Mutating an antibody Fv against the Neurexin-4 F5/8 type C domain

The target is the F5/8 type C domain of Drosophila melanogaster Neurexin-4: CNQPLMERAVLTATSSLTERGPDKARLNGNAAWTPVENTYNHFLTLDLGDPRMVRKIATMGRMHTDEFVTEYIVQYSDDGEFWRSYVNPTSEPQMFKGNSDGNSIHYNVFEVPIIAQWVRINPTRWHDRISMRVELYGC

The starting antibody Fv is: VH: EVQLVQSGAEVKKPGSSVKVSCKASGYTFTNGFLHWVRQAPGQGLEWIGEIHPEYGETNYNQKFKDRATLTVDKSTSTAYMELSSLRSEDTAVYYCARGPVFFFIDGLKNIWGQGTLVTVSS VL: DIQMTQSPSSVSASVGDRVTITCKASQGISTSLAWYQQKPGKSPKLLIYAANKLQSGVPSRFSDSGSGTDFTLTISSLQPEDFATYFCQQYYSVPFTFGGGTKVEIK

Folding the sequences together gives this model.
């Protein structure tokens, strides 16, 4: 239960720069999703098509740049409208450590797996500019 | 129980420094920014700066940039605010406060320490 | 820096009155505004954030409205425990800034 989940996912976002849309957020690409503004109100949404068990997330920044997300939270939904945050043991949203450069991959494991069709990422810290590539793993 | 417990009141002379501590308990200390805010007697609130306990990254209000230093000790879940070159107008209650970068993500609690009175007088 | 202008500076009111406090930002802050209550000798207490999300345990008589630059806190029926000073705070960008406060007093 560690297979990439996003091959057929529909990716959407709150906003994006030209040619840096959510469709550019796939991990093996050479671009990234970049919202129009460097603010805290942005989401990259991953519609997996069906409920999936999500065990791990991988992130990268924008290749060959200093633009990357350094911290984010993860939310999930059963209907695409009402969202729950992935929480830590004290029932607060878990802040996940992100990337330290634009090129390297960083993994985070969901100790309690997410079971949902919709997963979204909300960047909370970044270097230079929000830019993100992502993959989910599970079954 | 989530708490921020600050060190006790201090009386300082002009030109000296003060270091206020803020000990966190009941939550993951490294989860989100910790903020420092002050309130002079009878006045409003003034943001001094913030520190991310995991990364040590700081952002300061420009007014305090040359005199304030924010640090953390992750092993004791304690944050520190040091203010140097004290003047009488620095007399205030100093608060540490916890919140994420967004302040108000559902499920995160906004918690304030009890405050530390720092009095600067000759 | 974003300046937060709060009015009135004080209001005298009776139990049961409707109280309205306004806060104006010097530039657009979307919905990134919070309201705090502070009683004498106590630290501030968060009431509402993100333009209409009540903090857990805050009575429903507290509400806010607004977006962009103009925001309003309303106490629909003032209770004895509501006599306090109220502050707005923007969290759109650093440095985070506060309004000057509104003292709600008896009479």
């Amino acid at each position: 239960c560690n297979q990439p989940l996003m091959e057929r996912a529909v990716l959407t976002a709150t906003s994006s720069l030209t040619e840096r849309g959510p469709d550019k957020a796939r991990l093996n690409g050479n671009a990234a999703w970049t919202p129009v503004e460097n603010t805290y109100n942005h989401f990259l949404t991953l519609d997996l098509g069906d409920p999936r068990m999500v065990r791990k997330i991988a992130t990268m920044g924008r290749m060959h740049t200093d633009e990357f997300v350094t911290e984010y939270i993860v939310q999930y939904s059963d209907d695409g409208e009402f969202w729950r945050s992935y929480v830590n043991p004290t029932s607060e949203p878990q802040m996940f450590k992100g990337n330290s450069d634009g090129n390297s991959i960083h993994y985070n494991v969901f100790e309690v797996p997410i079971i949902a069709q919709w997963v979204r990422i909300n960047p909370t810290r970044w270097h230079d500019r929000i830019s993100m590539r992502v993959e989910l793993y599970g079954c | 129980e989530v708490q921020l417990v600050q060190s006790g009141a201090e009386v300082k002379k002009p030109g000296s420094s003060v270091k206020v501590s803020c000990k966190a308990s009941g939550y993951t200390f490294t989860n989100g920014f910790l903020h420092w805010v002050r309130q002079a007697p009878g006045q409003g609130l003034e943001w001094i700066g913030e520190i991310h306990p995991e990364y040590g990254e700081t952002n300061y209000n420009q007014k305090f940039k040359d005199r304030a230093t924010l640090t953390v000790d992750k092993s004791t879940s304690t944050a520190y605010m040091e203010l140097s070159s004290l003047r009488s107008e620095d007399t205030a209650v100093y608060y540490c406060a916890r919140g994420p970068v967004f302040f108000f993500i559902d499920g995160l609690k906004n918690i304030w320490g009890q405050g530390t009175l720092v009095t600067v007088s000759s | 820096d974003i300046q937060m202008t709060q009015s009135p500076s004080s209001v005298s009111a009776s139990v049961g009155d409707r109280v309205t406090i306004t806060c104006k930002a010097s530039q657009g802050i979307s919905t990134s505004l919070a309201w705090y209550q502070q009683k004498p000798g106590k630290s501030p207490k968060l009431l509402i954030y993100a333009a209409n999300k009540l903090q857990s345990g805050v009575p429903s008589r507290f509400s806010d409205s607004g977006s962009g630059t103009d925001f309003t806190l309303t106490i629909s029926s003032l209770q004895p425990e509501d006599f306090a000073t109220y502050f707005c705070q923007q969290y759109y960008s650093v440095p985070f800034t506060f309004g000057g406060g509104t003292k709600v007093e008896i009479k």

The site combines target strand residues E71, I73, T124 and R125 with loops around Y40 and from N88 to K97. Numbering is sequential along each chain, not by an antibody scheme. Every structure and outcome here is computed, and none is measured.

1. Q: Heavy-chain R98 forms a salt bridge with target E92. What does R98V do? A: It brings a large predicted loss, and the antibody cannot be placed reliably. Besides removing the charge, a short, branched valine may distort the base of CDR-H3.

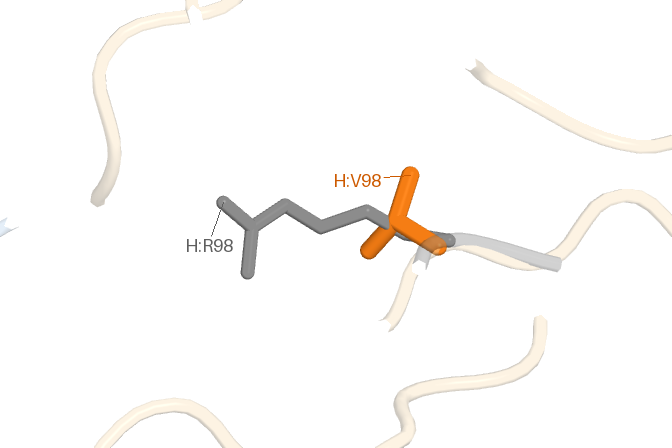
Heavy-chain R98V has no target residue near enough to draw; close-ups show old side chains in gray, new ones in orange and target residues in blue. Here and below, any dashes link polar atoms that lie close in one sampled model; the text counts only contacts that most of the models share.

2. Q: Heavy-chain P100, in CDR-H3, has no consistent target contact. How does P100L fare? A: The candidate ranks lower. Leucine finds no partner either, so proline's value may lie in restraining the loop.

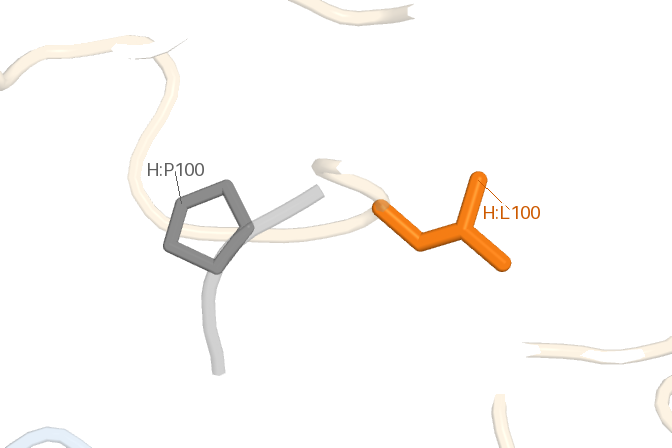
Heavy-chain P100L, with no target residue in drawing range.

3. Q: Heavy-chain N31, in CDR-H1, hydrogen-bonds to the backbone of target P93 and M95 and rests against M95. What follows from N31V? A: It underperforms badly in silico, with no dependable pose. Valine's side chain cannot make those hydrogen bonds, which probably help align the antibody.

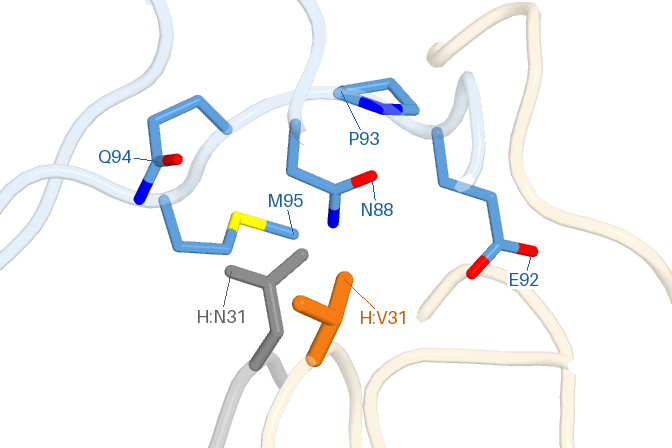
Heavy-chain N31V with target N88 and E92 to M95.

4. Q: Heavy-chain D106, in CDR-H3, grazes target S85 and P93. What about D106M? A: The result is a predicted loss and an uncertain pose. Such faint contacts do not explain it.

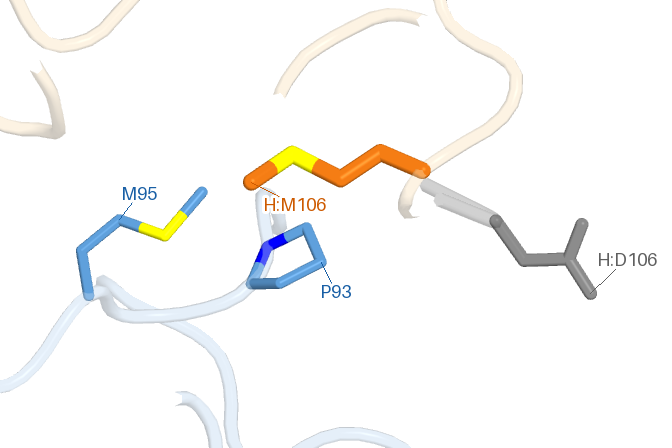
Heavy-chain D106M with target P93 and M95.

5. Q: Heavy-chain F33, in CDR-H1, lies against target R125, while light-chain V94, in CDR-L3, has no regular partner. How do F33Y and V94Q fare together? A: The candidate ranks higher and becomes the working design. Y33 contacts target E71 as well as R125, and light-chain Q94 brushes R125. More polar side chains may suit this charged patch, but neither mutation can be credited alone.

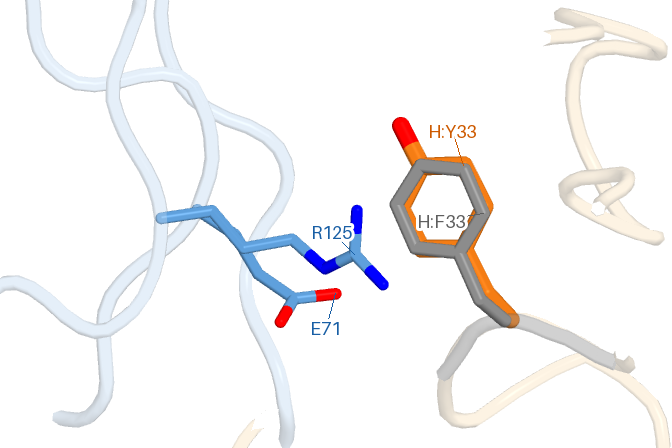
Heavy-chain F33Y with target E71 and R125.

6. Q: Heavy-chain L34, in CDR-H1, makes no lasting contact, and heavy-chain F103, in CDR-H3, meets target T124. What do L34M and F103I do? A: The ranking is about unchanged, and neither is kept. M34 stays unengaged and I103 touches target T124 and R125. Loss of the salt bridge from heavy-chain E57 to target K97 may offset the added contact.

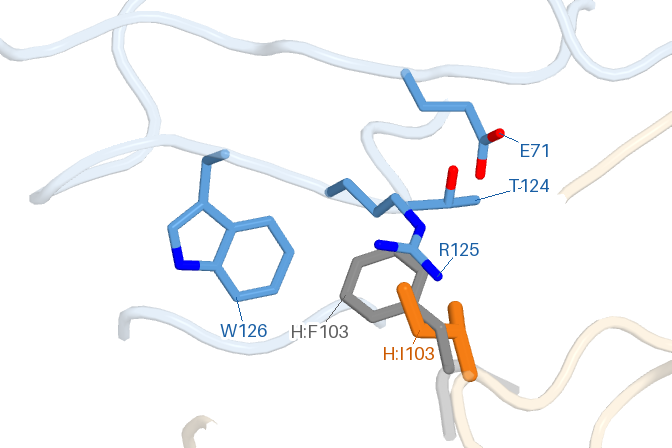
Heavy-chain F103I with target E71, T124, R125 and W126.

7. Q: Heavy-chain E57, in CDR-H2, and R98 form salt bridges with target K97 and E92, respectively. What about E57D with R98H? A: The candidate roughly ties with the working design, which stays. D57 keeps its bridge, while H98 has no stable contact. Heavy-chain Y27 and T28 pick up target E92, perhaps compensating.

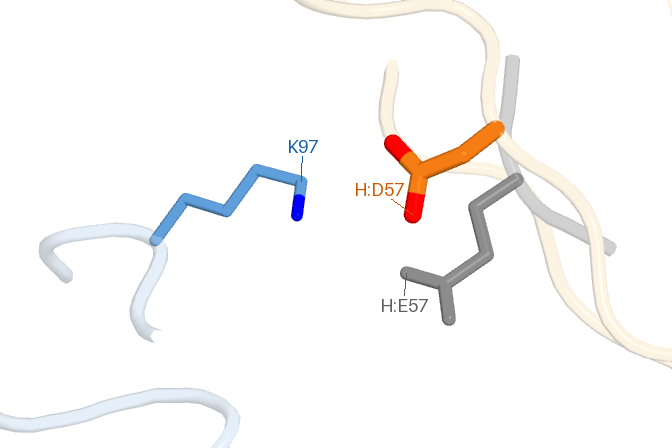
Heavy-chain E57D with target K97.

8. Q: Heavy-chain G107, in CDR-H3, skims target E92 and P93, while light-chain K53, in CDR-L2, lacks a consistent partner. How do G107E and K53Y perform? A: They come out about level and are dropped. E107 remains peripheral, and Y53 lies against target N41 and hydrogen-bonds to it, without net benefit for the pair.

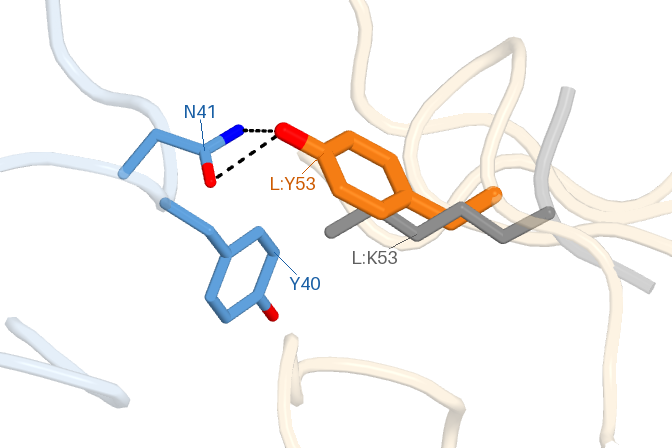
Light-chain K53Y with target Y40 and N41.

9. Q: Heavy-chain F103 rests on target T124. What does F103Y do? A: Little changes in silico, so F103 stays. Tyrosine hydrogen-bonds to target E71 and contacts M95 and R125. This may be balanced by lost links from heavy-chain N31 and E57 to target Q94 and K97.

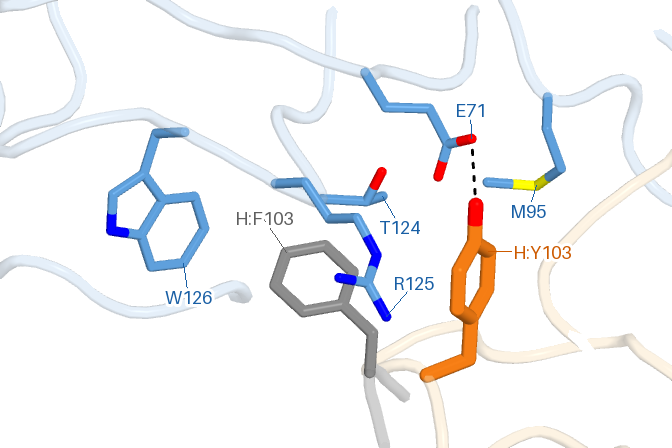
Heavy-chain F103Y with target E71, M95, T124 and R125.

10. Q: What if heavy-chain F103, against target T124, undergoes F103L instead? A: The candidate ranks about the same and is set aside. Leucine holds no contact, but its CDR-H3 neighbours gain some with target Y40, N41 and E71, suggesting that the loop can adjust.

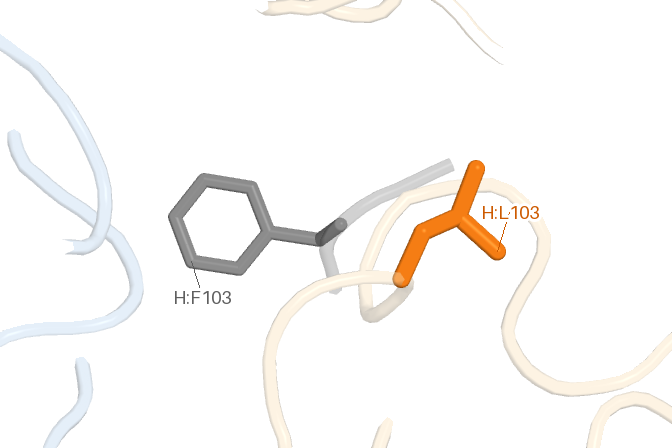
Heavy-chain F103L, with no target residue in drawing range.

11. Q: Heavy-chain I105 sits against target P93, M95 and T124, and heavy-chain G107 skims E92 and P93. What follows from I105L with G107Q? A: There is no clear predicted gain or loss, and neither is kept. L105 covers target I73 and P93, while Q107 meets P93 and hydrogen-bonds to S85. Leucine seems to preserve the hydrophobic fit.

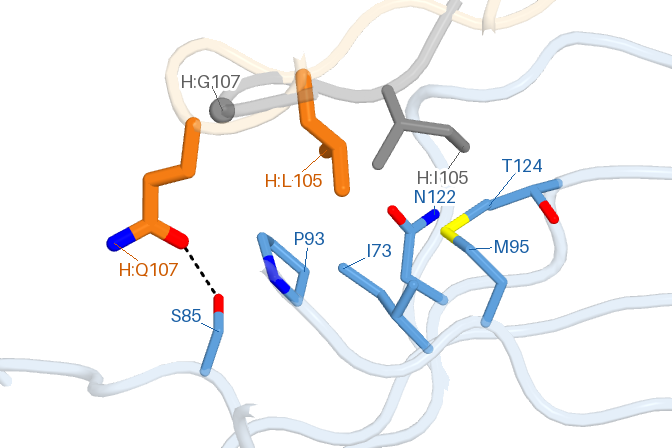
Heavy-chain I105L and G107Q with target I73, S85, P93, M95 and T124.

12. Q: Light-chain K53 has no regular target contact. How does K53W fare? A: It probably underperforms in silico. Tryptophan only grazes target N41, and its bulk may be of little use at this polar edge.

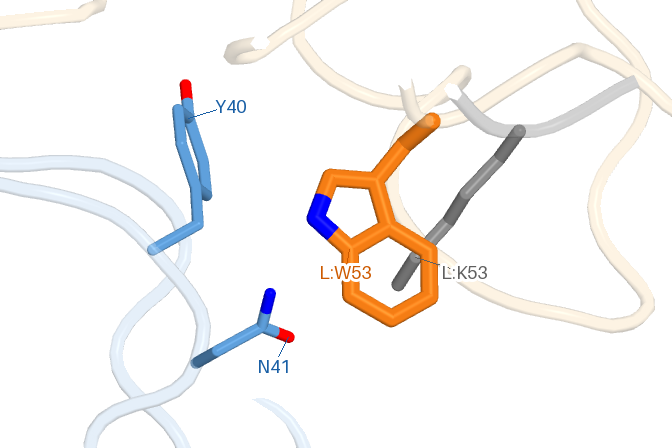
Light-chain K53W with target Y40 and N41.

13. Q: Light-chain S30, in CDR-L1, lightly touches target E37 and T39. What about S30G? A: A predicted loss is likely. Glycine retains only a faint contact with E37, and its flexibility may loosen the loop.

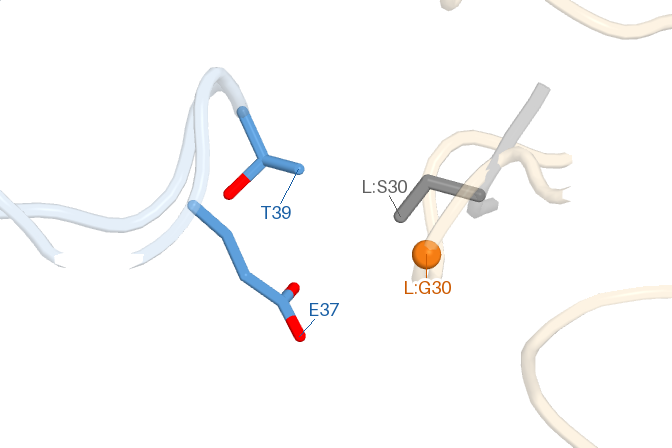
Light-chain S30G with target E37 and T39.

14. Q: Heavy-chain H35, in CDR-H1, brushes target R125, and heavy-chain Y55, in CDR-H2, leans on target K97. What do H35Q and Y55D do? A: The pair outperforms the working design in silico and is carried forward. Q35 has no persistent contact, while D55 forms a salt bridge with R125. The pose moves, with heavy-chain T28 bonding to target E92 and heavy-chain N31 releasing the target backbone. Charge pairing is a plausible cause, though the mutations are not tested separately.

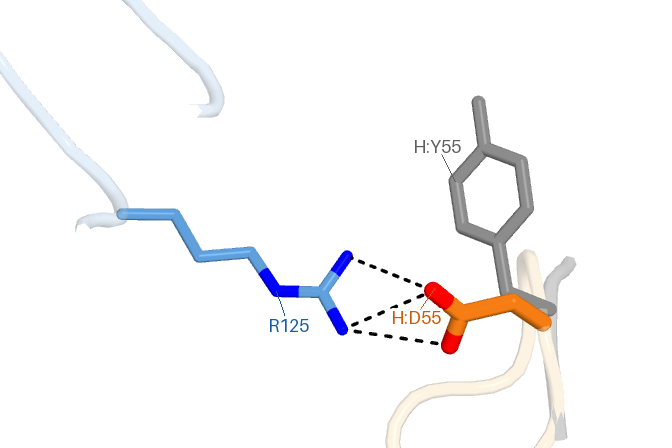
Heavy-chain Y55D with target R125.

15. Q: Heavy-chain P100 now rests against target Y40. How does P100V perform? A: It ranks lower. Valine still reaches Y40, so, as with leucine, the likely cost is losing proline's hold on the loop's shape.

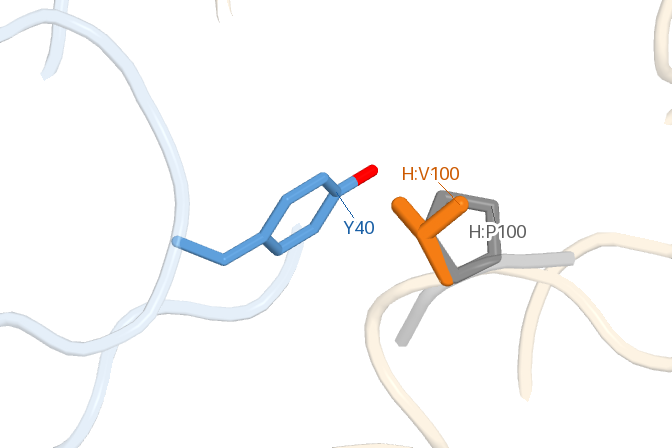
Heavy-chain P100V with target Y40.

16. Q: Heavy-chain T28, in CDR-H1, hydrogen-bonds to target E92, and heavy-chain F104, in CDR-H3, contacts target Y40 and N41. What about T28K with F104K? A: The result is about even, and the working design stands. In a shifted pose, K28 skims target N88, T90 and Q94, and K104 keeps Y40. Heavy-chain N31 regains its bonds to the target backbone, possibly making up for lost contacts.

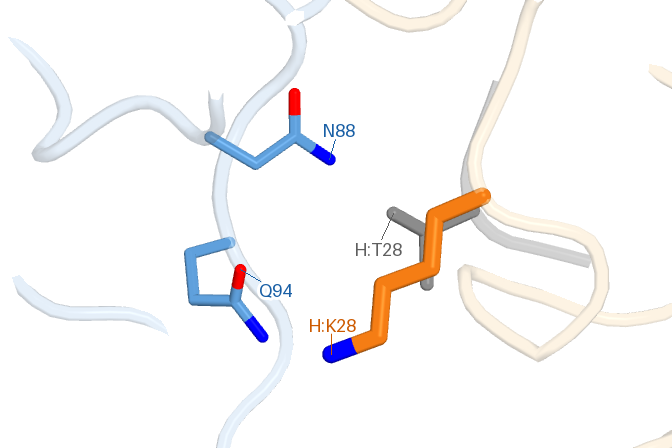
Heavy-chain T28K with target N88 and Q94.

17. Q: With heavy-chain T28 bonded to target E92, what does T28Q do? A: It ranks about equally and is not adopted. Glutamine hydrogen-bonds to target Q94 as the antibody repositions, and heavy-chain R98 bridges to E92 again. This target loop apparently offers alternative polar partners.

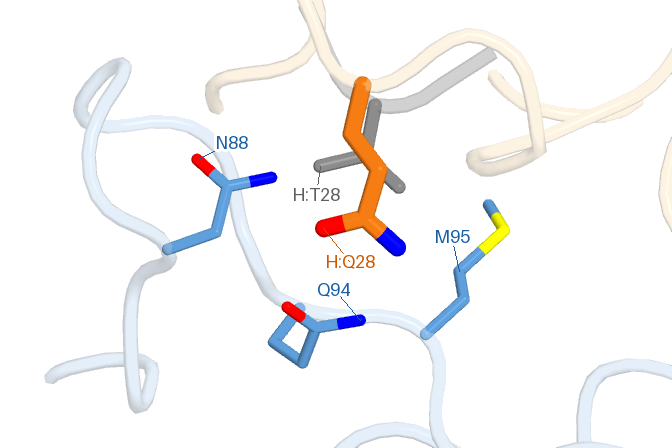
Heavy-chain T28Q with target N88, Q94 and M95.

18. Q: Heavy-chain H52, in CDR-H2, now lies against target R125. What follows from H52R? A: It gives a predicted gain and joins the working design. The pose changes, and arginine lies along target K97. Heavy-chain D55 trades target R125 for K97, and heavy-chain T28 bonds to target N88 and T90. Since arginine and lysine are both positive, the benefit probably comes from this wider rearrangement.

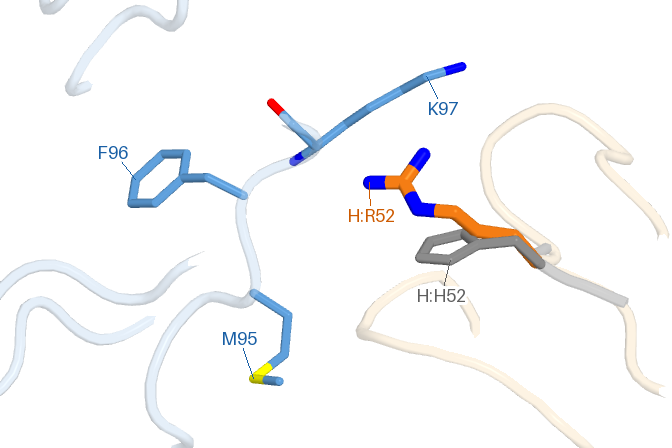
Heavy-chain H52R with target M95, F96 and K97.

19. Q: Heavy-chain R52 lies along target K97. How does R52Y fare? A: The candidate underperforms in silico. Tyrosine hydrogen-bonds to target E71 and touches R125, which exchanges heavy-chain Y33 and E50 for D55 and E57. Heavy-chain N31 loses its bond to target M95. A ring here, as with histidine, may encourage a less favorable arrangement around R125.

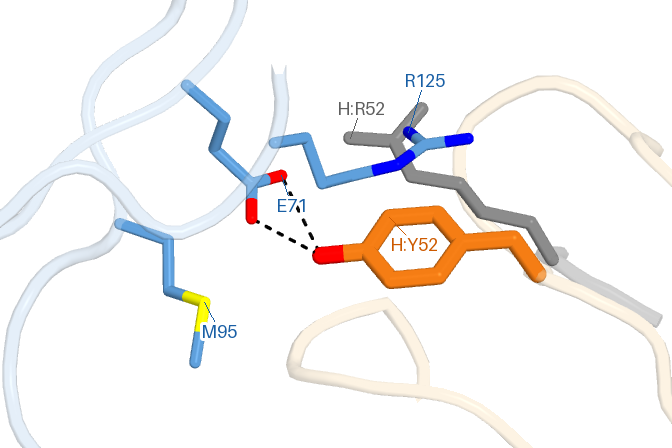
Heavy-chain R52Y with target E71, M95 and R125.

The best design carries heavy-chain F33Y, H35Q, H52R and Y55D plus light-chain V94Q, a large predicted gain over the start: VH: EVQLVQSGAEVKKPGSSVKVSCKASGYTFTNGYLQWVRQAPGQGLEWIGEIRPEDGETNYNQKFKDRATLTVDKSTSTAYMELSSLRSEDTAVYYCARGPVFFFIDGLKNIWGQGTLVTVSS VL: DIQMTQSPSSVSASVGDRVTITCKASQGISTSLAWYQQKPGKSPKLLIYAANKLQSGVPSRFSDSGSGTDFTLTISSLQPEDFATYFCQQYYSQPFTFGGGTKVEIK

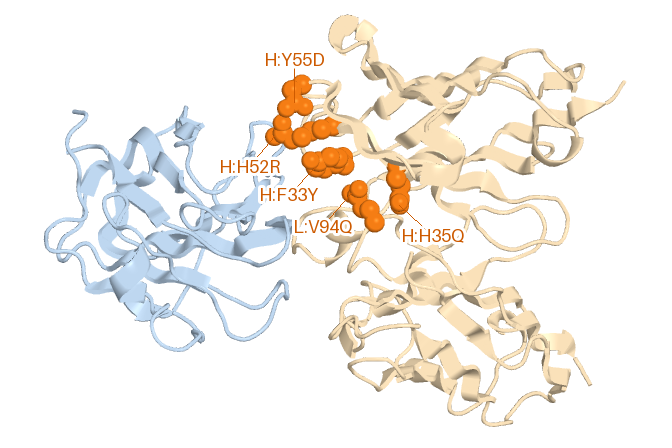
The final complex, with the target pale blue, the antibody pale orange and mutated side chains as orange spheres.

The predictions favor an interface carried by the heavy chain, and the final one is modelled with confidence. Heavy-chain N31 offers a small amide to the backbone of target P93 and M95, while polar T28 reaches target N88 and T90. Heavy-chain R98 pairs with target E92, although histidine is tolerated alongside E57D. Hydrophobic heavy-chain F102, I105 and L108 cover the target patch of I73, P93 and M95, and F104 meets target Y40. Target R125 is served by aromatic Y33 and acidic E50 of the heavy chain, and target K97 by its long R52 and acidic D55.

The predictions argue against valine at heavy-chain 31 or 98, leucine or valine in place of P100, methionine at 106 and tyrosine at 52, and probably against light-chain S30G and K53W. Heavy-chain 28 and 103 accept several side chains without improving, so an extra contact alone is no reason to expect tighter binding.